# A nanobody interface with a YgiT-type zinc finger protein

The target was a YgiT-type zinc finger protein from Xaviernesmea rhizosphaerae, and the binder was a nanobody (VHH).

Target sequence: MLAKAPRLSTANEFGALIRVRCHGCRTRRHYRPLDLIAVFDNIPVLDLAPRFRCQKCSSAEFVQAEIWLPWPNEWPGLEIRELVRVDTVRRPVWKDVKV

Starting nanobody: EVQLVESGGGLVQPGGSLRLSCAASGSSSIFVIMAWYRQAPGKGRELVAGIKITGDTNYADSVKGRFTISRDNAKNTLYLQMNSLRPEDTAVYYCAFLERLRRGGGLFDYWGQGTLVTVSS

In silico complex, binder last:
């Protein structure tokens, strides 16, 4: 069986998706593991939930992420949230010093 | 290279039990989904039960509570325990194994040649 805390790369080896859902709002999204690795690096799947906020309740409290293997008959027509790109932006960090 | 061999079929009376096995020969592959299908004379092939490497199972409504699917990953062997058999369970039973899901999905990689189950008085 799967390790208790599998990483995103494990899900990718199986051809699985990552299901991220909010239990409070009953919303859900499916992601490819490689897309999430590009965003968050190869972290454990359990560590994904804090990185997401439910669009309706703006909270991570009810967010859950899990490995999801669709049955072969569930794959046609499945909606996947696909990564388009990861942008790099400049974010300055300042400190005050006394001369 | 991977060959699936079913066994355990035969003739059984209504209410009887059979245990089907399906072994993958010549491979150390990991199979993420294994399933049993059946085909009765004059009908299409239908899913009977499936099991994911995660342990999740799925059963056709007509067999729920009577059939139990299980797998032994160390032996790459799939089982189907069939209890309370009925004449409508008469069919050729096929096992199917999938090594990994692909874009588009839908198709298993390997199929067995089938084992006949006949339920008749």
């Amino acid at each position: 069986m799967l390790a208790k805390a599998p990483r995103l790369s494990t899900a990718n080896e199986f051809g699985a998706l990552i299901r991220v859902r909010c239990h409070g709002c009953r919303t859900r999204r499916h992601y490819r593991p490689l897309d999430l690795i590009a965003v968050f690096d190869n972290i454990p799947v359990l560590d994904l939930a804090p990185r997401f906020r439910c669009q309706k309740c703006s909270s991570a409290e009810f967010v859950q992420a899990e490995i999801w293997l669709p049955w072969p008959n569930e794959w046609p027509g499945l909606e996947i949230r696909e990564l388009v790109r990861v942008d790099t932006v400049r974010r300055p960090v300042w400190k005050d010093v006394k001369v | 290279e991977v060959q699936l061999v079913e066994s355990g079929g035969g003739l059984v009376q209504p209410g009887g039990s059979l245990r089907l096995s399906c072994a993958a020969s010549g491979s150390s592959s990991i199979f993420v989904i294994m399933a049993w299908y059946r085909q009765a004379p004059g009908k299409g092939r239908e899913l009977v039960a499936g099991i994911k490497i995660t342990g999740d199972t799925n059963y056709a409504d007509s067999v729920k509570g009577r059939f139990t699917i299980s797998r032994d990953n160390a032996k790459n062997t799939l089982y189907l325990q069939m209890n309370s058999l009925r004449p409508e369970d008469t069919a050729v039973y096929y096992c199917a194994f999938l090594e990994r899901l692909r874009r588009g999905g839908g198709l298993f990689d390997y199929w067995g040649q089938g084992t006949l189950v006949t339920v008749s008085s």

Residues were numbered sequentially along each chain, not by an antibody scheme. The site on the target comprised helical residues Asn12, Glu13, Phe14, Pro33, Pro72 and Trp75, strand residue Leu17, and loop residues Gly15, Ala16, Arg32, Leu69, Pro70, Trp71 and Ile80.

All structures and binding outcomes were predicted by computation, and none was measured. Each mutant was compared with the parent sequence, meaning the best design up to that point.

## CDR1 and CDR2

S28T added a methyl group to a CDR1 serine whose contacts were unknown, because the starting nanobody could not be placed reliably on the target. Against the parent sequence, S28T was predicted to be about equivalent. Thr28 made no consistent contact with the target, and the replacement was not kept.

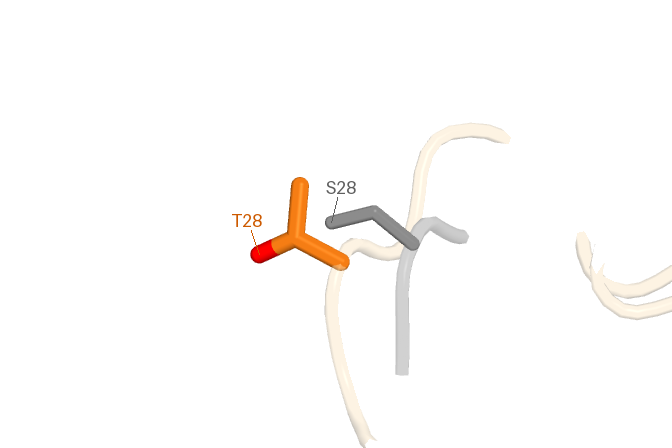
The S28T replacement, with the old side chain gray and the new one orange; target residues, blue in close-ups, were too distant to be drawn. Throughout, dashed lines are the polar contacts of just the one model drawn; the discussion ignores those that don't recur across predictions.

I53R exchanged a hydrophobic CDR2 residue, also without assignable contacts, for a long cationic one. With I53R applied, binding was expected to weaken. The mutant had no dependable pose either, so contacts could not explain the decline. Ile53 stayed.

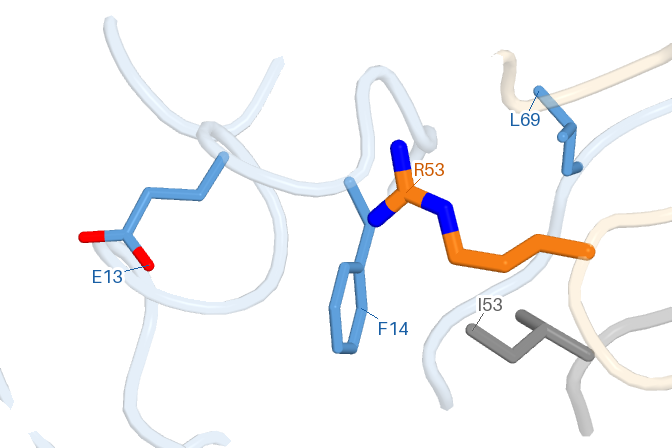
The I53R replacement with target residues Glu13, Phe14 and Leu69.

## CDR3 beside target Pro72 and Trp75

L98I/R103P changed two CDR3 residues whose partners were likewise undefined. The predicted affinity was an improvement over the parent sequence, and both replacements were carried forward. The nanobody could now be placed, with Pro103 resting against target Trp75 and Ile98 grazing target Pro72. Proline may have stiffened the loop while offering its ring to the indole, but neither replacement was tested alone.

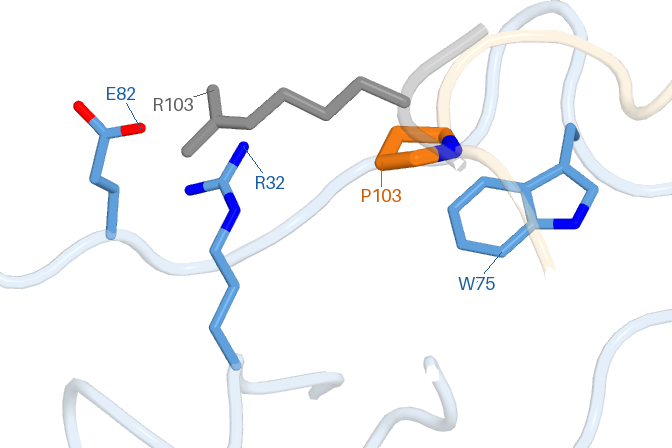
The R103P replacement with target residues Arg32, Trp75 and Glu82.

I98Y put an aromatic ring where isoleucine had only just reached target Pro72. The I98Y variant gained predicted affinity and became the parent sequence. Tyr98 packed against Pro72 and the pose shifted, bringing binder Val32 onto target Leu69 and binder Ile33 onto both Leu69 and Pro72. In exchange, binder Arg100 lost its hydrogen bond to the target's Glu13 backbone, and binder Leu101 lost a backbone hydrogen bond with target Phe14 and its packing against Gly15. Aromatic rings pair well with proline, and the added nonpolar contact probably outweighed these losses.

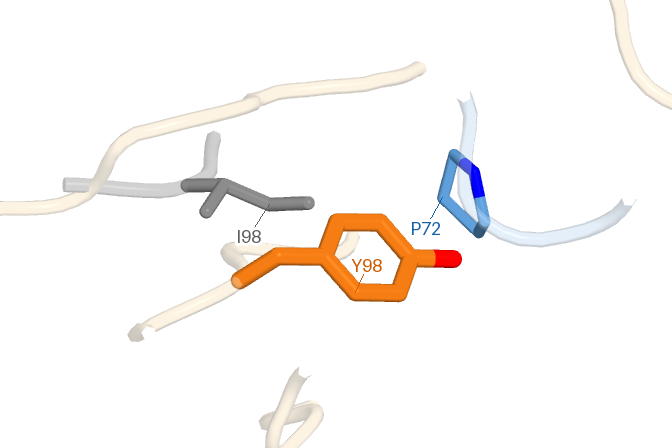
The I98Y replacement with target Pro72.

## The loops around target Trp71, Pro72 and Phe14

G50L/L107I altered a CDR2 glycine that brushed target Trp71 and a CDR3 leucine that lay against target Pro72 and Trp75. This variant was modelled as a far worse binder than the parent sequence and was dropped. It no longer settled into a credible pose. Crowding near Trp71 or a poorer fit at position 107 could have been responsible, and this mutant could not separate the two.

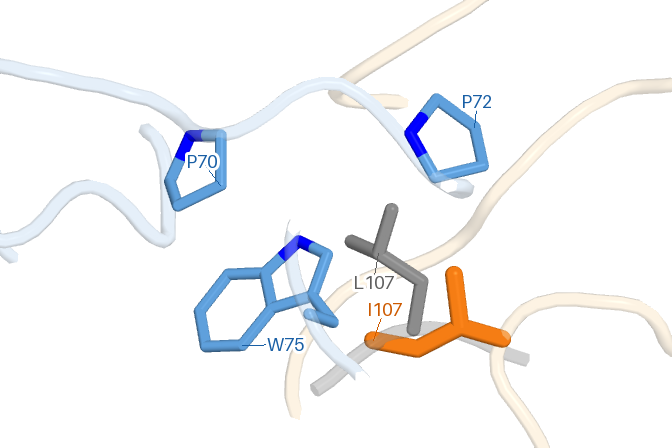
The L107I replacement, with the variant laid onto the earlier design's pose, beside target Pro70, Pro72 and Trp75.

T54V swapped a hydroxyl for a methyl on a CDR2 residue packed against target Phe14. Versus the parent sequence, its computed binding was about equivalent. Val54 kept the Phe14 contact, and binder Arg100 gained a hydrogen bond to the backbone of target Asn12. The shared branched shape seemed to matter more than the hydroxyl. Thr54 was retained.

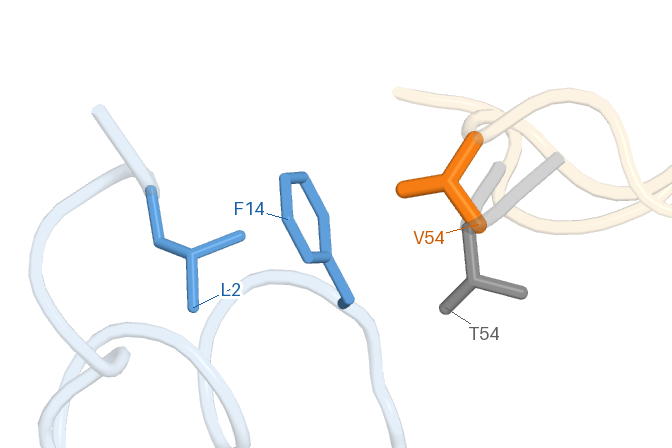
The T54V replacement with target residues Leu2 and Phe14.

I33L moved the branch point of a CDR1 side chain that contacted target Leu69, Trp71 and Pro72. With I33L applied, binding was predicted to weaken sharply, so Ile33 stayed. Leucine still met Trp71 and Pro72 but lost Leu69. Since the two isomers are similarly hydrophobic, isoleucine's shape was probably what let it span the patch.

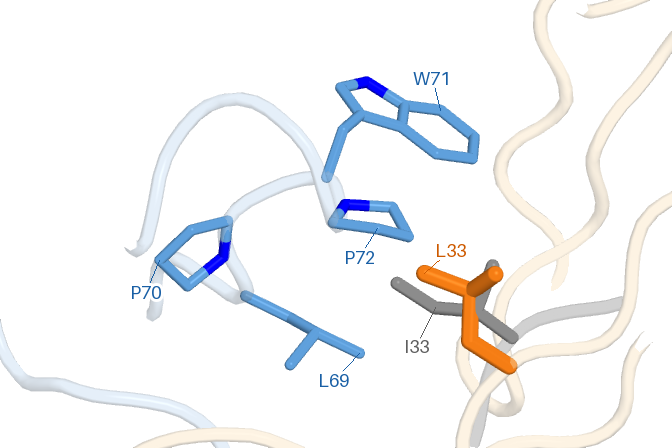
The I33L replacement with target residues Leu69, Pro70, Trp71 and Pro72.

G106V added a branched side chain to a CDR3 glycine in light contact with target Trp75. The affinity prediction was a steep decline from the parent sequence, and the mutant was discarded. Val106 found no lasting partner, and neighbouring Leu107 came off target Pro72, although binder Arg100 gained the hydrogen bond to the target's Asn12 backbone. The loop may have needed glycine's small size or backbone freedom to seat Leu107.

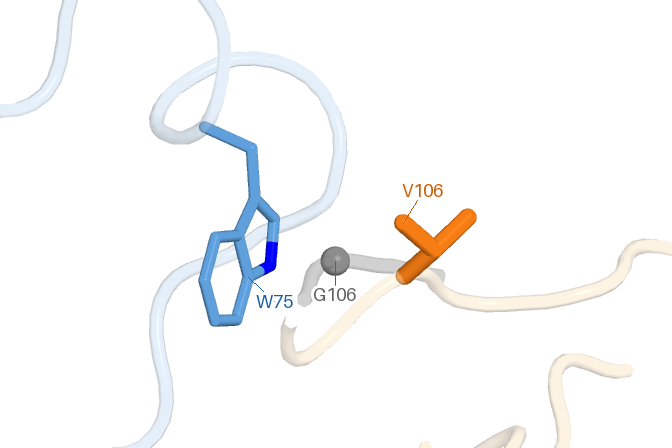
The G106V replacement with target Trp75.

## CDR3 near target Arg32

S29V/G104P changed a CDR1 serine with no persistent target contact and a CDR3 glycine that skimmed target Leu17, Arg32, Trp75 and Ile80. The variant gained affinity in the prediction and became the parent sequence. Pro104 packed against target Gly15, Leu17 and Arg32, with a hydrogen bond from its backbone to Arg32, and binder Pro103 also reached that arginine. Val29 remained unengaged. The contacts pointed to position 104 as the likelier source of the gain, though the pairing left this unproven.

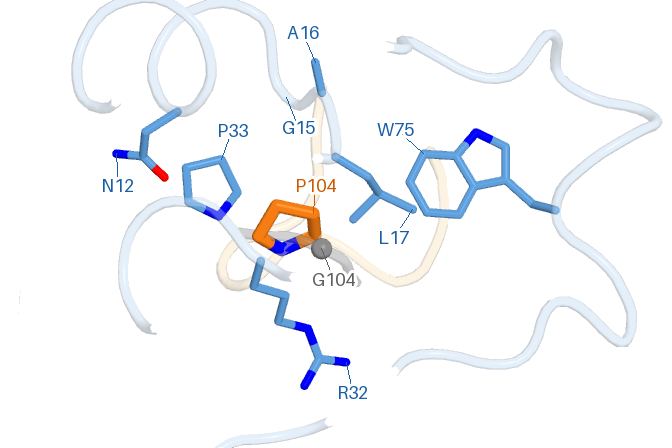
The G104P replacement among target residues including Gly15, Leu17, Arg32 and Trp75.

P104E put a flexible acidic side chain in place of the proline lying against target Gly15, Leu17 and Arg32. The variant was predicted to be a worse binder than the parent sequence and was set aside. Glu104 kept the backbone hydrogen bond to Arg32 but none of the packing, and binder Pro103 also lost its contact with Arg32. No salt bridge appeared, which suggested that opposite charge was a poor substitute for close fit here.

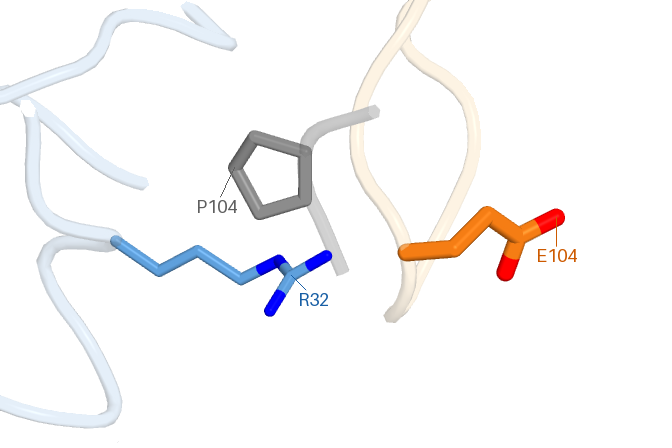
The P104E replacement, with the old binder laid onto the new pose, beside target Arg32.

## The target surface from Trp71 to Trp75

T57V removed the hydroxyl from a CDR2 threonine at the fringe of target Trp71. Against the parent sequence, T57V was computed to be about equivalent. Valine touched Trp71 just as lightly, so extra hydrophobicity apparently offered little at this edge. Thr57 was kept.

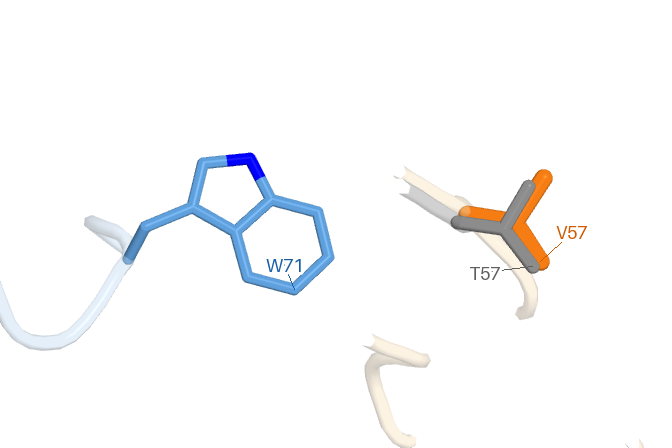
The T57V replacement with target Trp71.

L107W enlarged the CDR3 residue seated against target Pro72 and Trp75. With L107W applied, binding was expected to weaken greatly, and Leu107 stayed. The mutant could not be positioned with confidence. An indole was plausibly too large for the space that leucine filled.

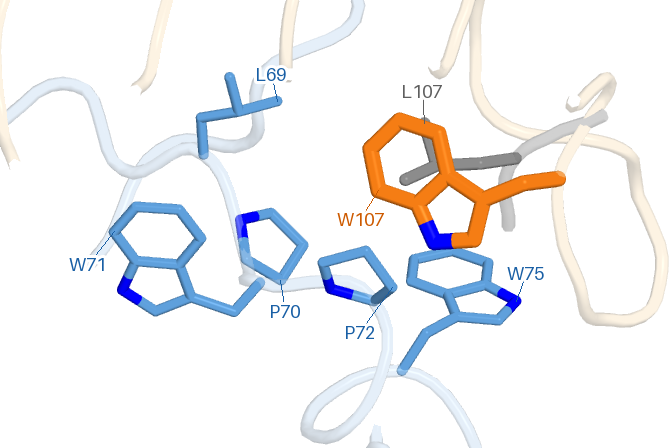
The L107W replacement with target residues Leu69, Pro70, Trp71, Pro72 and Trp75.

G50K introduced a long, charged side chain at the CDR2 glycine that grazed target Trp71. Predicted affinity showed a large decline from the parent sequence, and the replacement was rejected. No reliable pose remained. Both mutants with a side chain at position 50 had now lost their pose, consistent with glycine leaving room for Trp71, although only lysine was tested alone.

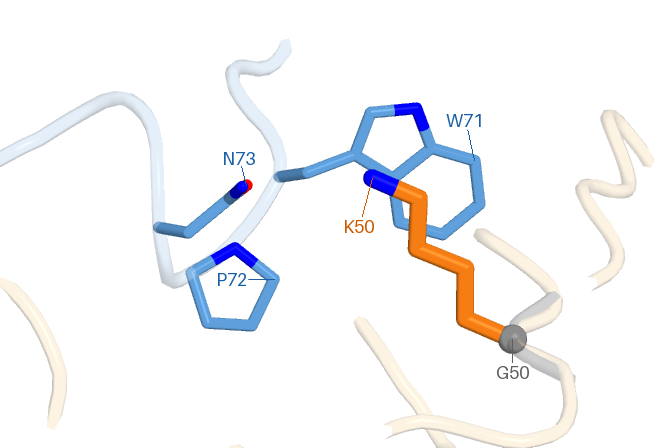
The G50K replacement, with the variant laid onto the earlier design's pose, beside target Trp71, Pro72 and Asn73.

## Along CDR3 and the edge of CDR2

P104T placed a small, branched, neutral residue where the binder's proline contacted target Gly15, Leu17 and Arg32. The P104T variant gained modelled affinity and became the parent sequence. Thr104 held on to Leu17 and Arg32, including the backbone hydrogen bond, and added packing against target Trp75. Its Gly15 contact was lost, as was that between binder Pro103 and target Arg32. Reaching the broad indole of Trp75 may have more than compensated.

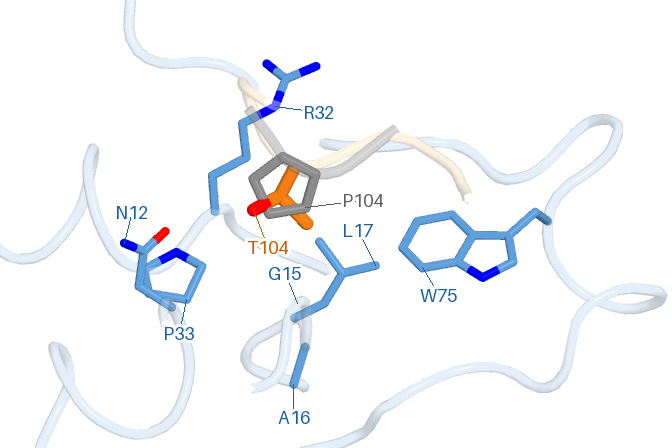
The P104T replacement among target residues including Gly15, Leu17, Arg32 and Trp75.

L107I, now on its own, changed the branching of the binder leucine that lay against target Pro72 and Trp75. The variant was predicted to be a far worse binder than the parent sequence and was not kept. It had no trustworthy pose, so this replacement might have sufficed to undermine G50L/L107I as well. With both an isomer and a larger residue disfavored, the position appeared to require leucine's particular shape.

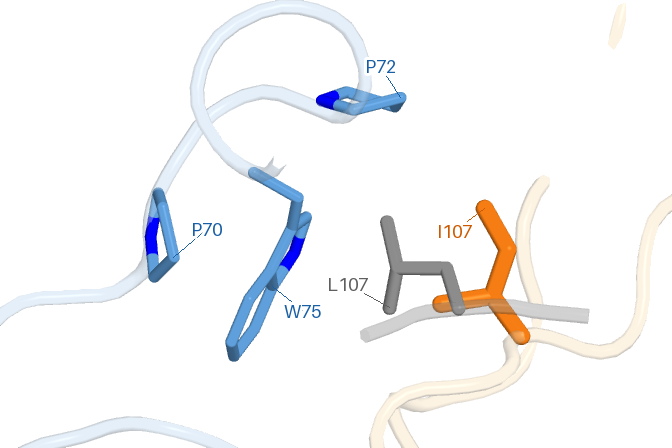
The L107I replacement with target residues Pro70, Pro72 and Trp75.

T104D brought a short acidic side chain to the position where threonine packed against target Leu17, Arg32 and Trp75. Versus the parent sequence, predicted binding was far weaker, and Thr104 stayed. Asp104 kept only a glancing contact with Arg32, without the packing or the backbone hydrogen bond. As with glutamate, the likely difficulty was the cost of stripping water from a carboxylate on a partly nonpolar surface.

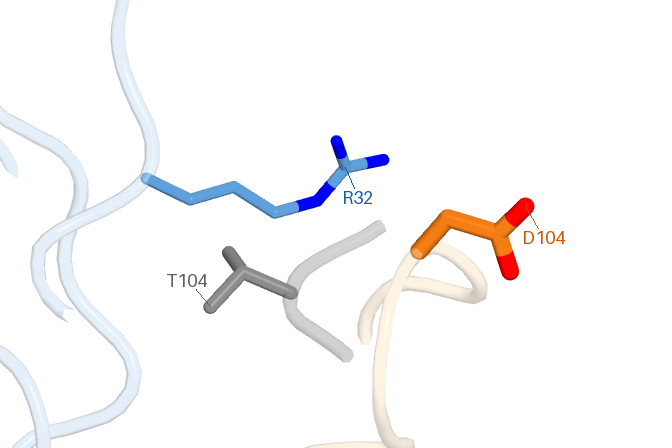
The T104D replacement, with the old binder laid onto the new pose, beside target Arg32.

D56G/Y98L removed a CDR2 side chain that brushed target Trp71 and restored the original leucine where Tyr98 met target Pro72. With both applied, binding was expected to weaken severely, and the pair was discarded. Leu98 made no stable target contact, and the pose shifted. Binder Ile33, Thr54 and Thr104 lost their packing against target Leu69, Phe14 and Leu17, respectively. Instead, Thr54 met target Leu69, binder Asn73 met target Met1, and binder Arg100 hydrogen bonded to the target's Glu13 backbone. Loss of the tyrosine was a plausible cause, given the I98Y result, but D56G could have contributed.

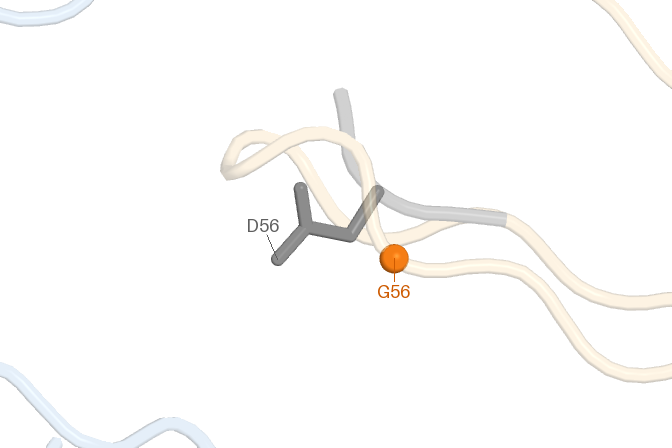
The D56G replacement, with no target residue near enough to be drawn.

## The whole interface

The best design overall was the one produced by P104T, which carried S29V/L98Y/R103P/G104T relative to the start. It was predicted to bind far better than the starting nanobody, and its interface was modelled with confidence.

Final nanobody: EVQLVESGGGLVQPGGSLRLSCAASGSSVIFVIMAWYRQAPGKGRELVAGIKITGDTNYADSVKGRFTISRDNAKNTLYLQMNSLRPEDTAVYYCAFYERLRPTGGLFDYWGQGTLVTVSS

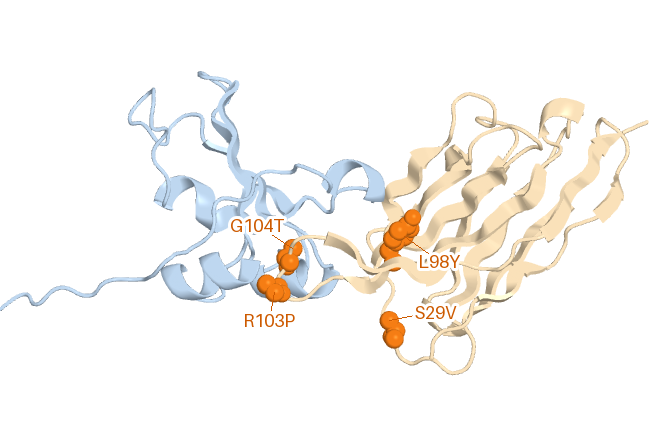
The final complex, with the target pale blue, the binder pale orange and the side chains that differ from the start as orange spheres.

The predictions favored closely fitted nonpolar packing over target Leu69, Trp71, Pro72 and Trp75. On the binder, this meant isoleucine at 33 to span Leu69, Trp71 and Pro72, an aromatic tyrosine at 98 against Pro72, and leucine at 107 against Pro72 and Trp75. Binder position 104 did best with compact, uncharged threonine, which packed against target Leu17, Arg32 and Trp75 while its backbone hydrogen bonded to Arg32.

Around this core, binder Val32, Ile53 and Thr54 covered target Phe14, with valine serving about equally well at 54. Binder Lys52 hydrogen bonded to the backbone of target Leu69 and, with binder Asn58, packed against target Trp71. Binder Arg100 lay against target Glu13 and Gly15 and bonded to the Asn12 backbone, although gaining that bond had not been enough to improve earlier mutants.

The predictions disfavored acidic residues at binder position 104 despite the nearby target arginine, as well as arginine at 53, bulk in place of Gly50 or Gly106, and tryptophan at 107. Even exchanging leucine and isoleucine at 33 or 107 carried a large predicted cost, so the favored side chains there were hydrophobic ones of a specific shape.